Redesigning a Minibinder for a DUF192 Domain, Step by Step

The target was a DUF192 domain-containing protein from Gammaproteobacteria, and the binder was a helical minibinder of 68 residues. The structures and the binding outcomes below all came from a computer model; nothing was measured in a laboratory.

Target sequence: MIIYRNLTGLLLLLITSSAVLAMDQAQVTVGSATFRVEVAQTPHERAQGLMFRRELPPDQGMLFIQSPSRAVFWMKNTYIPLDLLYFDADGRLAQIVAEVPPCTVPDCPSYSSHTTTIRYVLELNAGAAAQHHIEIGDRLRLEP

Starting binder sequence: EDEEEDLEEVIRLFEASPELAELAENAKDFSEDEIFSKLKSIFKRLGIENAILFNLVFIVIQEIRDAQ

Folding the sequences together gives this model.
């Protein structure tokens, strides 16, 4: 009981003091490719992700912004097959998880980054990275 | 709004579940993959199937870990 009294206070502080960019939409450029994205930055936005979405237009995606850490991205309730692009804190593309299948069964896989310094995750339609010749080392540029 | 209700549910879960509170307190001892796996086991035992709530709790535990 005493232990999580401090945990509860810490939890409230972290949630209420999280930095939030005042943008729901943005434009991202990866190498020479440009996408319109919804930005998921708050814990609630990141928890929702693209769950239950039935379509994602070819030039659109979702950008997740997190404190640098290992990315663990779960495909539960995701109807859209995706490419997962993991960018490090410097905005360099460190990993592509290409052609990730949708998953609507009870037990769905997650897809983890190889490194622990991922700050940005870009979700695109499956095949978009190949189509646009996006490669490891490409830089992410974010314009509100 | 939904975000405020979800945060209140996260708080209630931490207050009601010693296992969850202990996982969060000891989160620095585990990788992100280990935290994810342990959290899946806890939610299964609690009978909670809300995937958005699961992701939210996972994110919160990682933020607690990073703040330590």
């Amino acid at each position: 009981m005493i232990i999580y009294r401090n945990l509860t206070g810490l939890l409230l502080l972290l949630i209420t003091s999280s930095a939030v960019l005042a943008m729901d939409q943005a434009q991202v450029t990866v190498g020479s490719a440009t996408f319109r994205v919804e930005v998921a930055q708050t814990p609630h936005e990141r928890a929702q992700g693209l769950m239950f979405r039935r379509e994602l237009p070819p030039d659109q995606g979702m950008l997740f912004i997190q404190s640098p850490s290992r990315a663990v991205f779960w495909m539960k309730n995701t109807y859209i097959p995706l490419d997962l692009l993991y960018f490090d804190a410097d905005g360099r593309l460190a990993q592509i998880v290409a052609e990730v299948p949708p998953c609507t069964v009870p037990d769905c896989p997650s897809y983890s980054s190889h490194t622990t310094t991922i700050r940005y995750v870009l979700e695109l339609n499956a095949g978009a990275a190949a189509q646009h010749h996006i490669e490891i080392g490409d830089r992410l540029r974010l314009e509100p | 709004e939904d975000e405020e209700e979800d945060l209140e549910e996260v708080i209630r879960l931490f207050e009601a579940s010693p296992e969850l509170a202990e996982l969060a307190e000891n989160a620095k001892d585990f990788s992100e993959d280990e935290i994810f796996s342990k959290l899946k086991s806890i939610f299964k035992r609690l009978g909670i199937e809300n995937a958005i709530l699961f992701n939210l709790v996972f994110i919160v535990i990682q933020e607690i870990r990073d703040a330590q």

The site posed a mixed chemical problem. One part of the target was a greasy helical stretch, including L7, L10, L11, L14 and I15. Beside it lay a more polar helix with H44, R46, A47 and Q48, and beyond that were loops carrying R70, V72, W74 and D107. A binder therefore had to cover oil, answer charge and fit around an aromatic ring on one surface. In the starting model, helices 1 and 4 covered most of the helical ground, while helix 3 faced the loops. Each candidate below was built on the current lead and compared with it.

1. The first candidate carried A67L, near the end of helix 4. On this prediction, A67L would make binding stronger, and it became the current lead. The binder's A67 had made no steady contact with the target. L67 was modelled against the target's L10 and L14, so a larger oily side chain probably covered greasy surface that alanine was too small to reach.

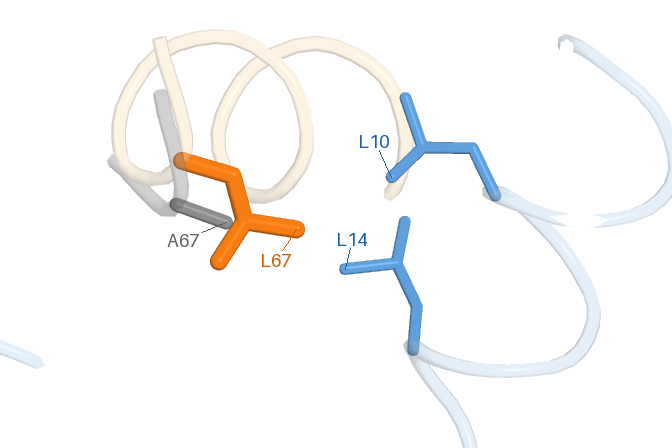
Close-up of A67L, with the old side chain in gray, the new one in orange and the target's L10 and L14 in blue. Throughout, dashed lines are the polar contacts of just the one model drawn; the discussion ignores those that don't recur across predictions.

2. Next came I59Q, in the middle of helix 4. Its computed interface with the target was likely worse than that of the current lead, which stayed in place. The binder's I59 had rested on the target's P43, R46 and A47. Q59 gained hydrogen bonds to R46 and to the backbone of P43 but lost A47. The likely reason is that a polar side chain gave up oily contact, and the new hydrogen bonds did not repay it.

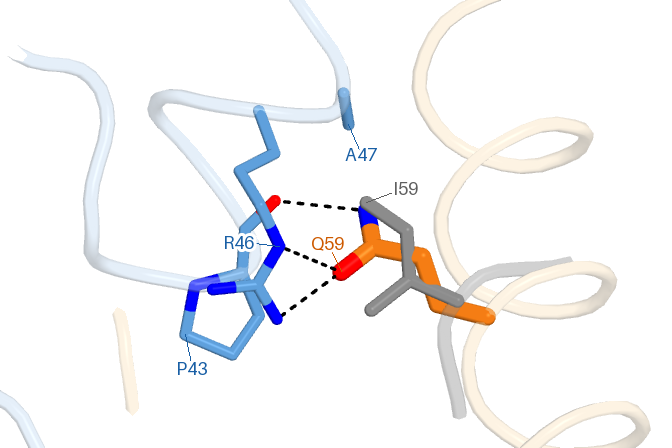
Close-up of I59Q beside the target's P43, R46 and A47.

3. This candidate paired D6Q on helix 1 with K40N on helix 3. Scored D6Q with K40N. Verdict: a large predicted loss, so the lead was kept. Q6 still hydrogen-bonded to the target's H44, as D6 had. K40 had formed a salt bridge with D107, a hydrogen bond to the backbone of C108 and a contact with W74, whereas N40 held none of these steadily. Losing the positive charge opposite D107 may explain much of the drop, but the pair was not separated.

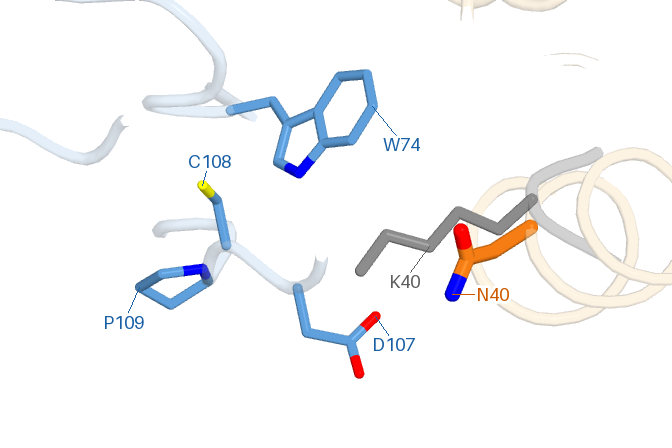
Close-up of K40N near the target's W74, D107, C108 and P109.

4. F36M altered the middle of helix 3. In simulations of the complex with the target, the F36M variant was predicted to bind far less favorably than the current lead, which was retained. The binder's F36 had lain against the target's V72, W74 and S110; M36 kept only V72. K40 also lost its salt bridge with D107. Methionine is oily but has no ring, which may be why it was a poor partner for W74.

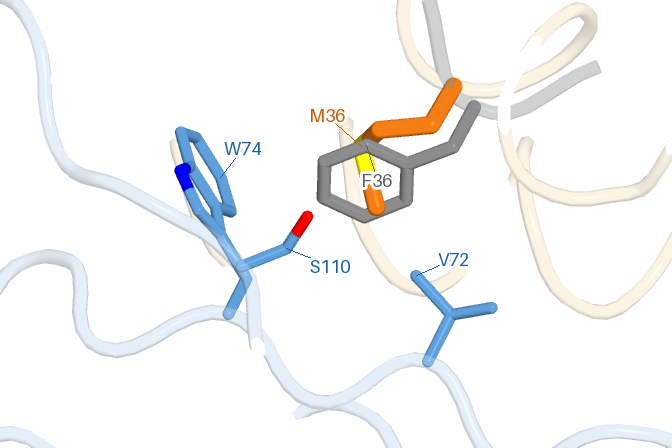
Close-up of F36M beside the target's V72, W74 and S110.

5. Here E3Q on helix 1 was joined with I52W on helix 4. On this prediction, the pair would make binding weaker, and the lead did not change. W52 touched the target's H44, A47, Q48 and M51, where I52 had touched only A47. Q3 kept H44 but lost T42, though it also removed a negative charge from near the target's E45. Contacts from the binder's F14, A21 and A51 disappeared too. The bulky tryptophan may have disturbed its surroundings, but the two changes cannot be told apart.

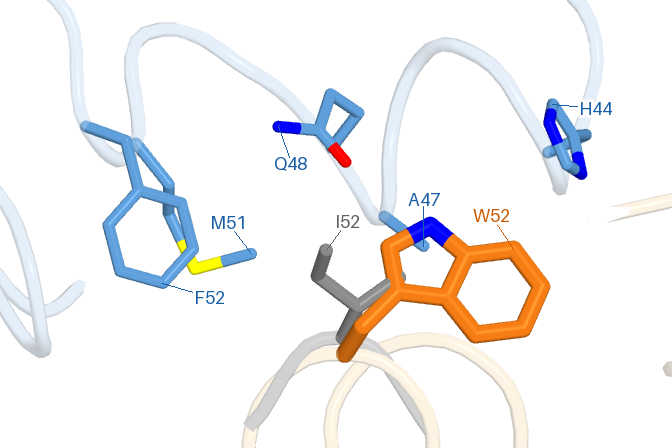
Close-up of I52W among the target's H44, A47, Q48, M51 and F52.

6. D33E on helix 3 was tested together with F54W on helix 4. The computed interface for this pair was likely much worse than that of the current lead, which remained. D33 had paired its charge with the target's R70 and hydrogen-bonded to S112. E33 kept the hydrogen bond and touched both residues, but its salt bridge was gone. W54 still met W74, as F54 had. The longer acid may have suited this spot less well, although the contacts do not show how much each change cost.

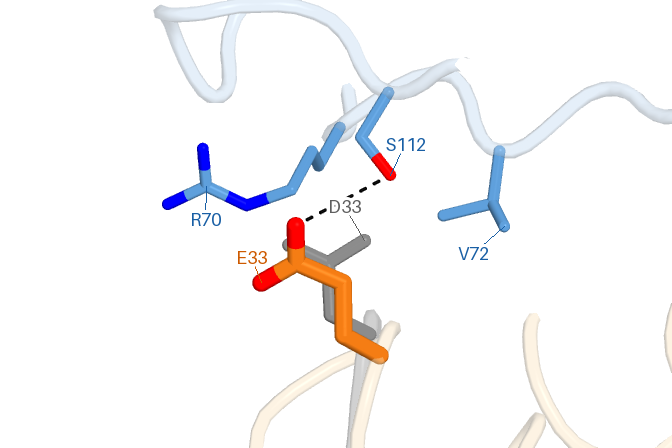
Close-up of D33E near the target's R70, V72 and S112.

7. I52L and E63F, both on helix 4, were made together. Scored I52L with E63F. Verdict: a large predicted loss, and the lead carried on. Before the change, I52 rested on the target's A47 and E63 on L14. The model did not settle on a reliable arrangement for the variant, so its contacts cannot be read and neither change can be singled out.

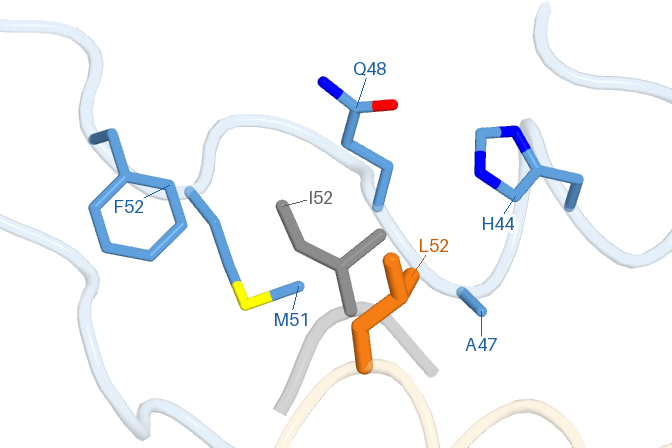
Close-up of I52L with the target's H44, A47, Q48, M51 and F52.

8. F36I returned to the middle of helix 3. In simulations of the complex with the target, the F36I variant was predicted to bind far less favorably than the current lead, which was kept. F36 had covered V72, W74 and S110 on the target. The variant's own placement was uncertain, so no replacement contacts can be claimed. Isoleucine, like methionine, is oily but lacks an aromatic ring, and that shared lack is a plausible cause.

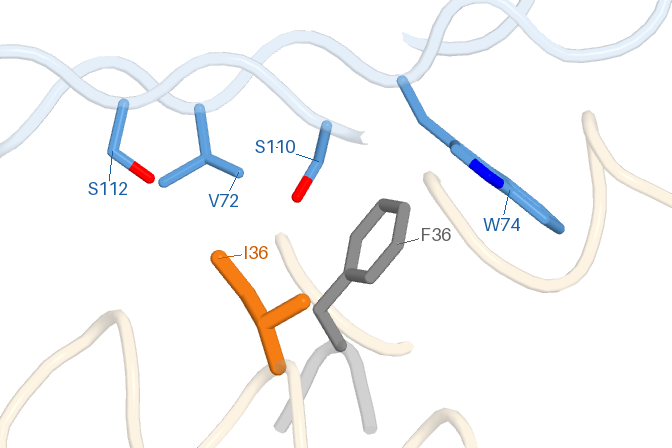
Close-up of F36I near the target's V72, W74, S110 and S112.

9. L7Y and I11E changed two positions on helix 1. On this prediction, the pair would make binding stronger, and the design carrying both became the current lead. L7 had rested on the target's I15. Y7 kept that contact, added H44 and hydrogen-bonded to H44's backbone. E11 still lay against L11, as I11 had. Tyrosine can offer both a ring and a polar group, which may suit this border between oily and polar surface, but the gain belongs to the pair.

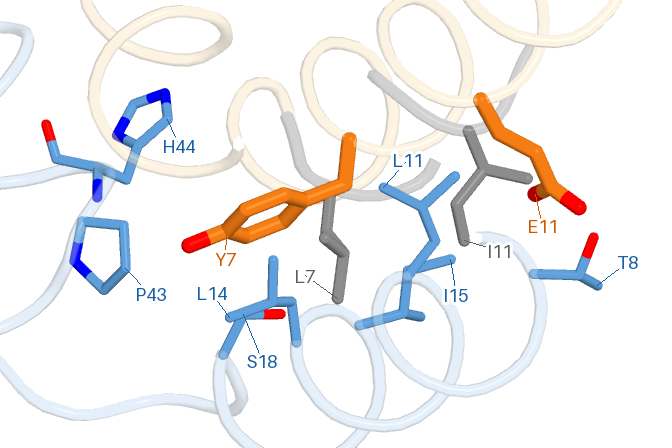
Close-up of L7Y and I11E with the target's T8, L11, L14, I15, S18, P43 and H44.

10. S31D changed the loop just before helix 3. The computed interface for S31D was likely about equal to that of the current lead, which was not replaced. S31 had made no steady contact, and D31 only brushed the target's R70. Meanwhile the neighboring E32 lost its salt bridge with R70, while E63 gained one with R46. A second acid near R70 may simply have competed for the same positive charge.

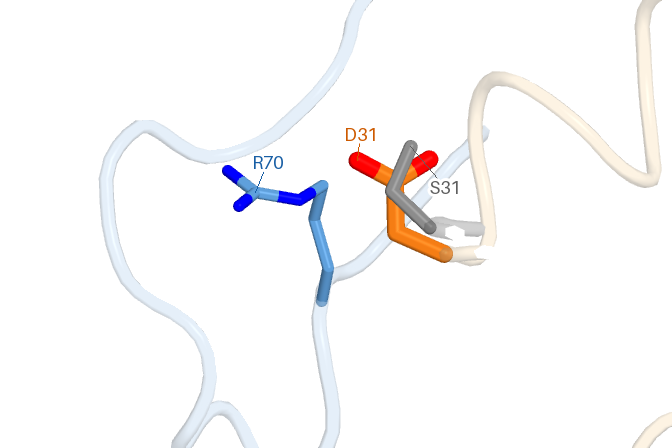
Close-up of S31D near the target's R70.

11. E32P altered the start of helix 3. Scored E32P. Verdict: neutral, by prediction, and the lead stayed. E32 had formed a salt bridge with the target's R70 and a hydrogen bond to its backbone. P32 kept only the side-by-side contact. Small contacts appeared elsewhere, from Y7 to P43 and from L56 to A47, but the model does not show clearly why losing the charge pair cost so little.

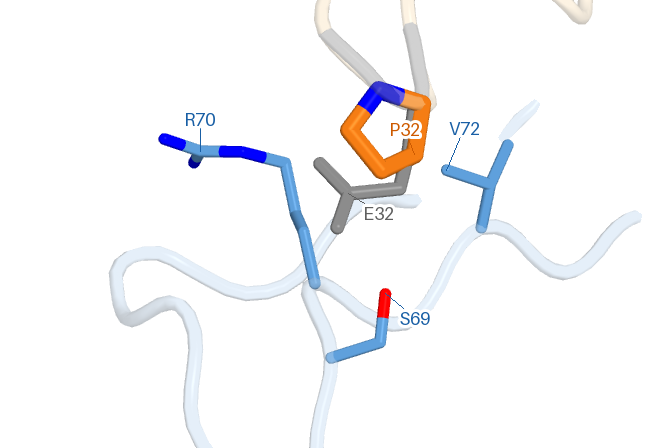
Close-up of E32P beside the target's S69, R70 and V72.

12. D6N on helix 1 was combined with I52F on helix 4. In simulations of the complex with the target, this variant was predicted to bind about as favorably as the current lead, which was kept. N6 preserved the hydrogen bond to H44 but lost D6's broader contact with it. F52 reached H44, A47, Q48 and M51, where I52 had met only M51. The two effects may have offset each other, or both may have been small.

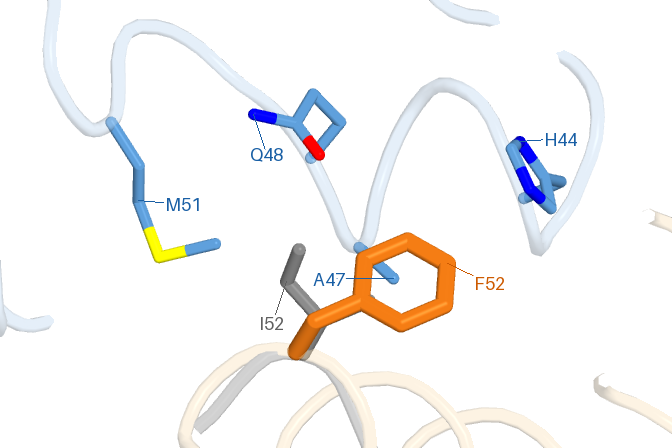
Close-up of I52F among the target's H44, A47, Q48 and M51.

13. E11Q on helix 1 was paired with K40L on helix 3. On this prediction, the pair would make binding much weaker, so the lead was unchanged. E11 had rested on the target's L11, while K40 had held D107, W74 and the backbone of C108. The variant's arrangement was unreliable. Still, leucine cannot supply the positive charge that faced D107, a likely problem that N40 shared.

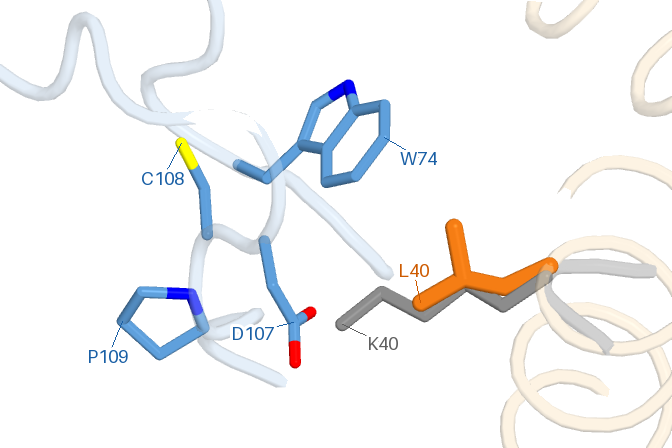
Close-up of K40L, laid onto the earlier design's pose, near the target's W74, D107, C108 and P109.

14. F36M was tried again, now on the lead carrying Y7 and E11. The computed interface for F36M was likely worse than that of the current lead, which held its place. M36 again kept V72 and lost W74 and S110, and K40 again lost its salt bridge with D107. E63 gained contacts with L14 and R46, which may have softened the loss. The missing ring remains the simplest explanation.

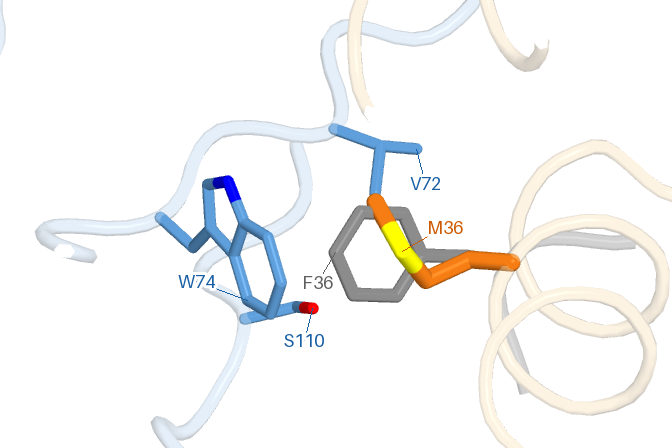
Close-up of F36M on the later lead, beside the target's V72, W74 and S110.

15. E63H changed the far part of helix 4. Scored E63H. Verdict: a large predicted loss, and the lead was retained. E63 had only grazed the target's L14, P43 and R46, and H63 grazed L14 alone. Losing a negative charge near R46 may have hurt, but such thin contacts do not fully explain so large a drop.

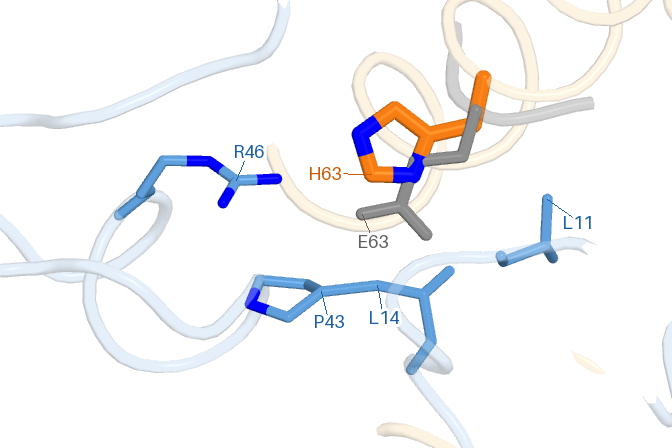
Close-up of E63H near the target's L11, L14, P43 and R46.

16. I52F was combined with D66Q, both on helix 4. In simulations of the complex with the target, this variant was predicted to bind more favorably than the current lead, and it took over that place. F52 again spread over H44, A47, Q48 and M51. D66 had only skimmed S67, whereas Q66 sat against it and hydrogen-bonded to the backbone of P68. E63 also gained a salt bridge with R46. Broader aromatic cover and a new polar contact may both have helped, but neither was tested alone.

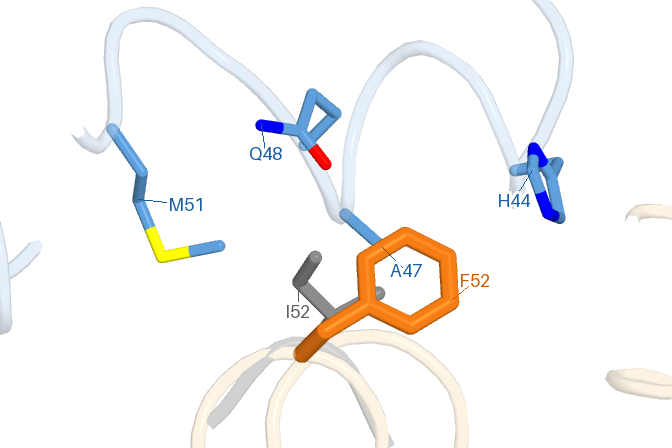
Close-up of I52F beside the target's H44, A47, Q48 and M51.

That last candidate was the best design overall. It combined A67L, L7Y, I11E, I52F and D66Q, and was predicted to bind far better than the start.

Final binder sequence: EDEEEDYEEVERLFEASPELAELAENAKDFSEDEIFSKLKSIFKRLGIENAFLFNLVFIVIQEIRQLQ

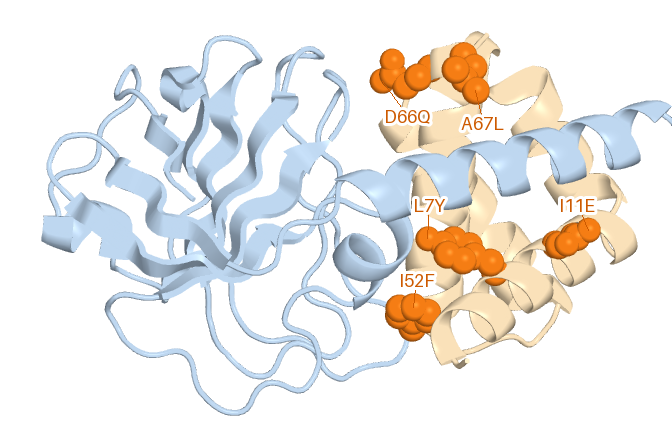
The whole final complex, with the target in pale blue, the binder in pale orange and the side chains that differ from the start as orange spheres.

What does this target want from a binder? The predictions most clearly favored phenylalanine at position 36, facing V72 and W74; methionine and isoleucine both fell short. They favored keeping lysine at 40, opposite D107, although both replacements there were tested alongside other changes. At 59, an oily side chain looked better than glutamine against P43, R46 and A47.

At 63, the acid near R46 seemed worth keeping: histidine alone did badly, as did phenylalanine in a pair. At 33, aspartate facing R70 and S112 was the safer choice, though its longer cousin was tested only in a pair. The charge at 32 appeared less critical, since proline was tolerated, and an extra acid at 31 brought no benefit.

Leucine at 67 was favored on its own, though its contact was not among the confident ones in the final model. Tyrosine at 7 with glutamate at 11, and phenylalanine at 52 with glutamine at 66, were supported only as pairs. Phenylalanine at 52 gave no net gain when paired with D6N, and the tryptophan and leucine pairings there did worse.

Overall, the predictions favored oily cover for the leucine-rich helix, an aromatic ring near W74, and opposite charges facing D107 and R46. They advised against giving up the ring at 36 for a ringless oily side chain, or oily contact at 59 for extra hydrogen bonds.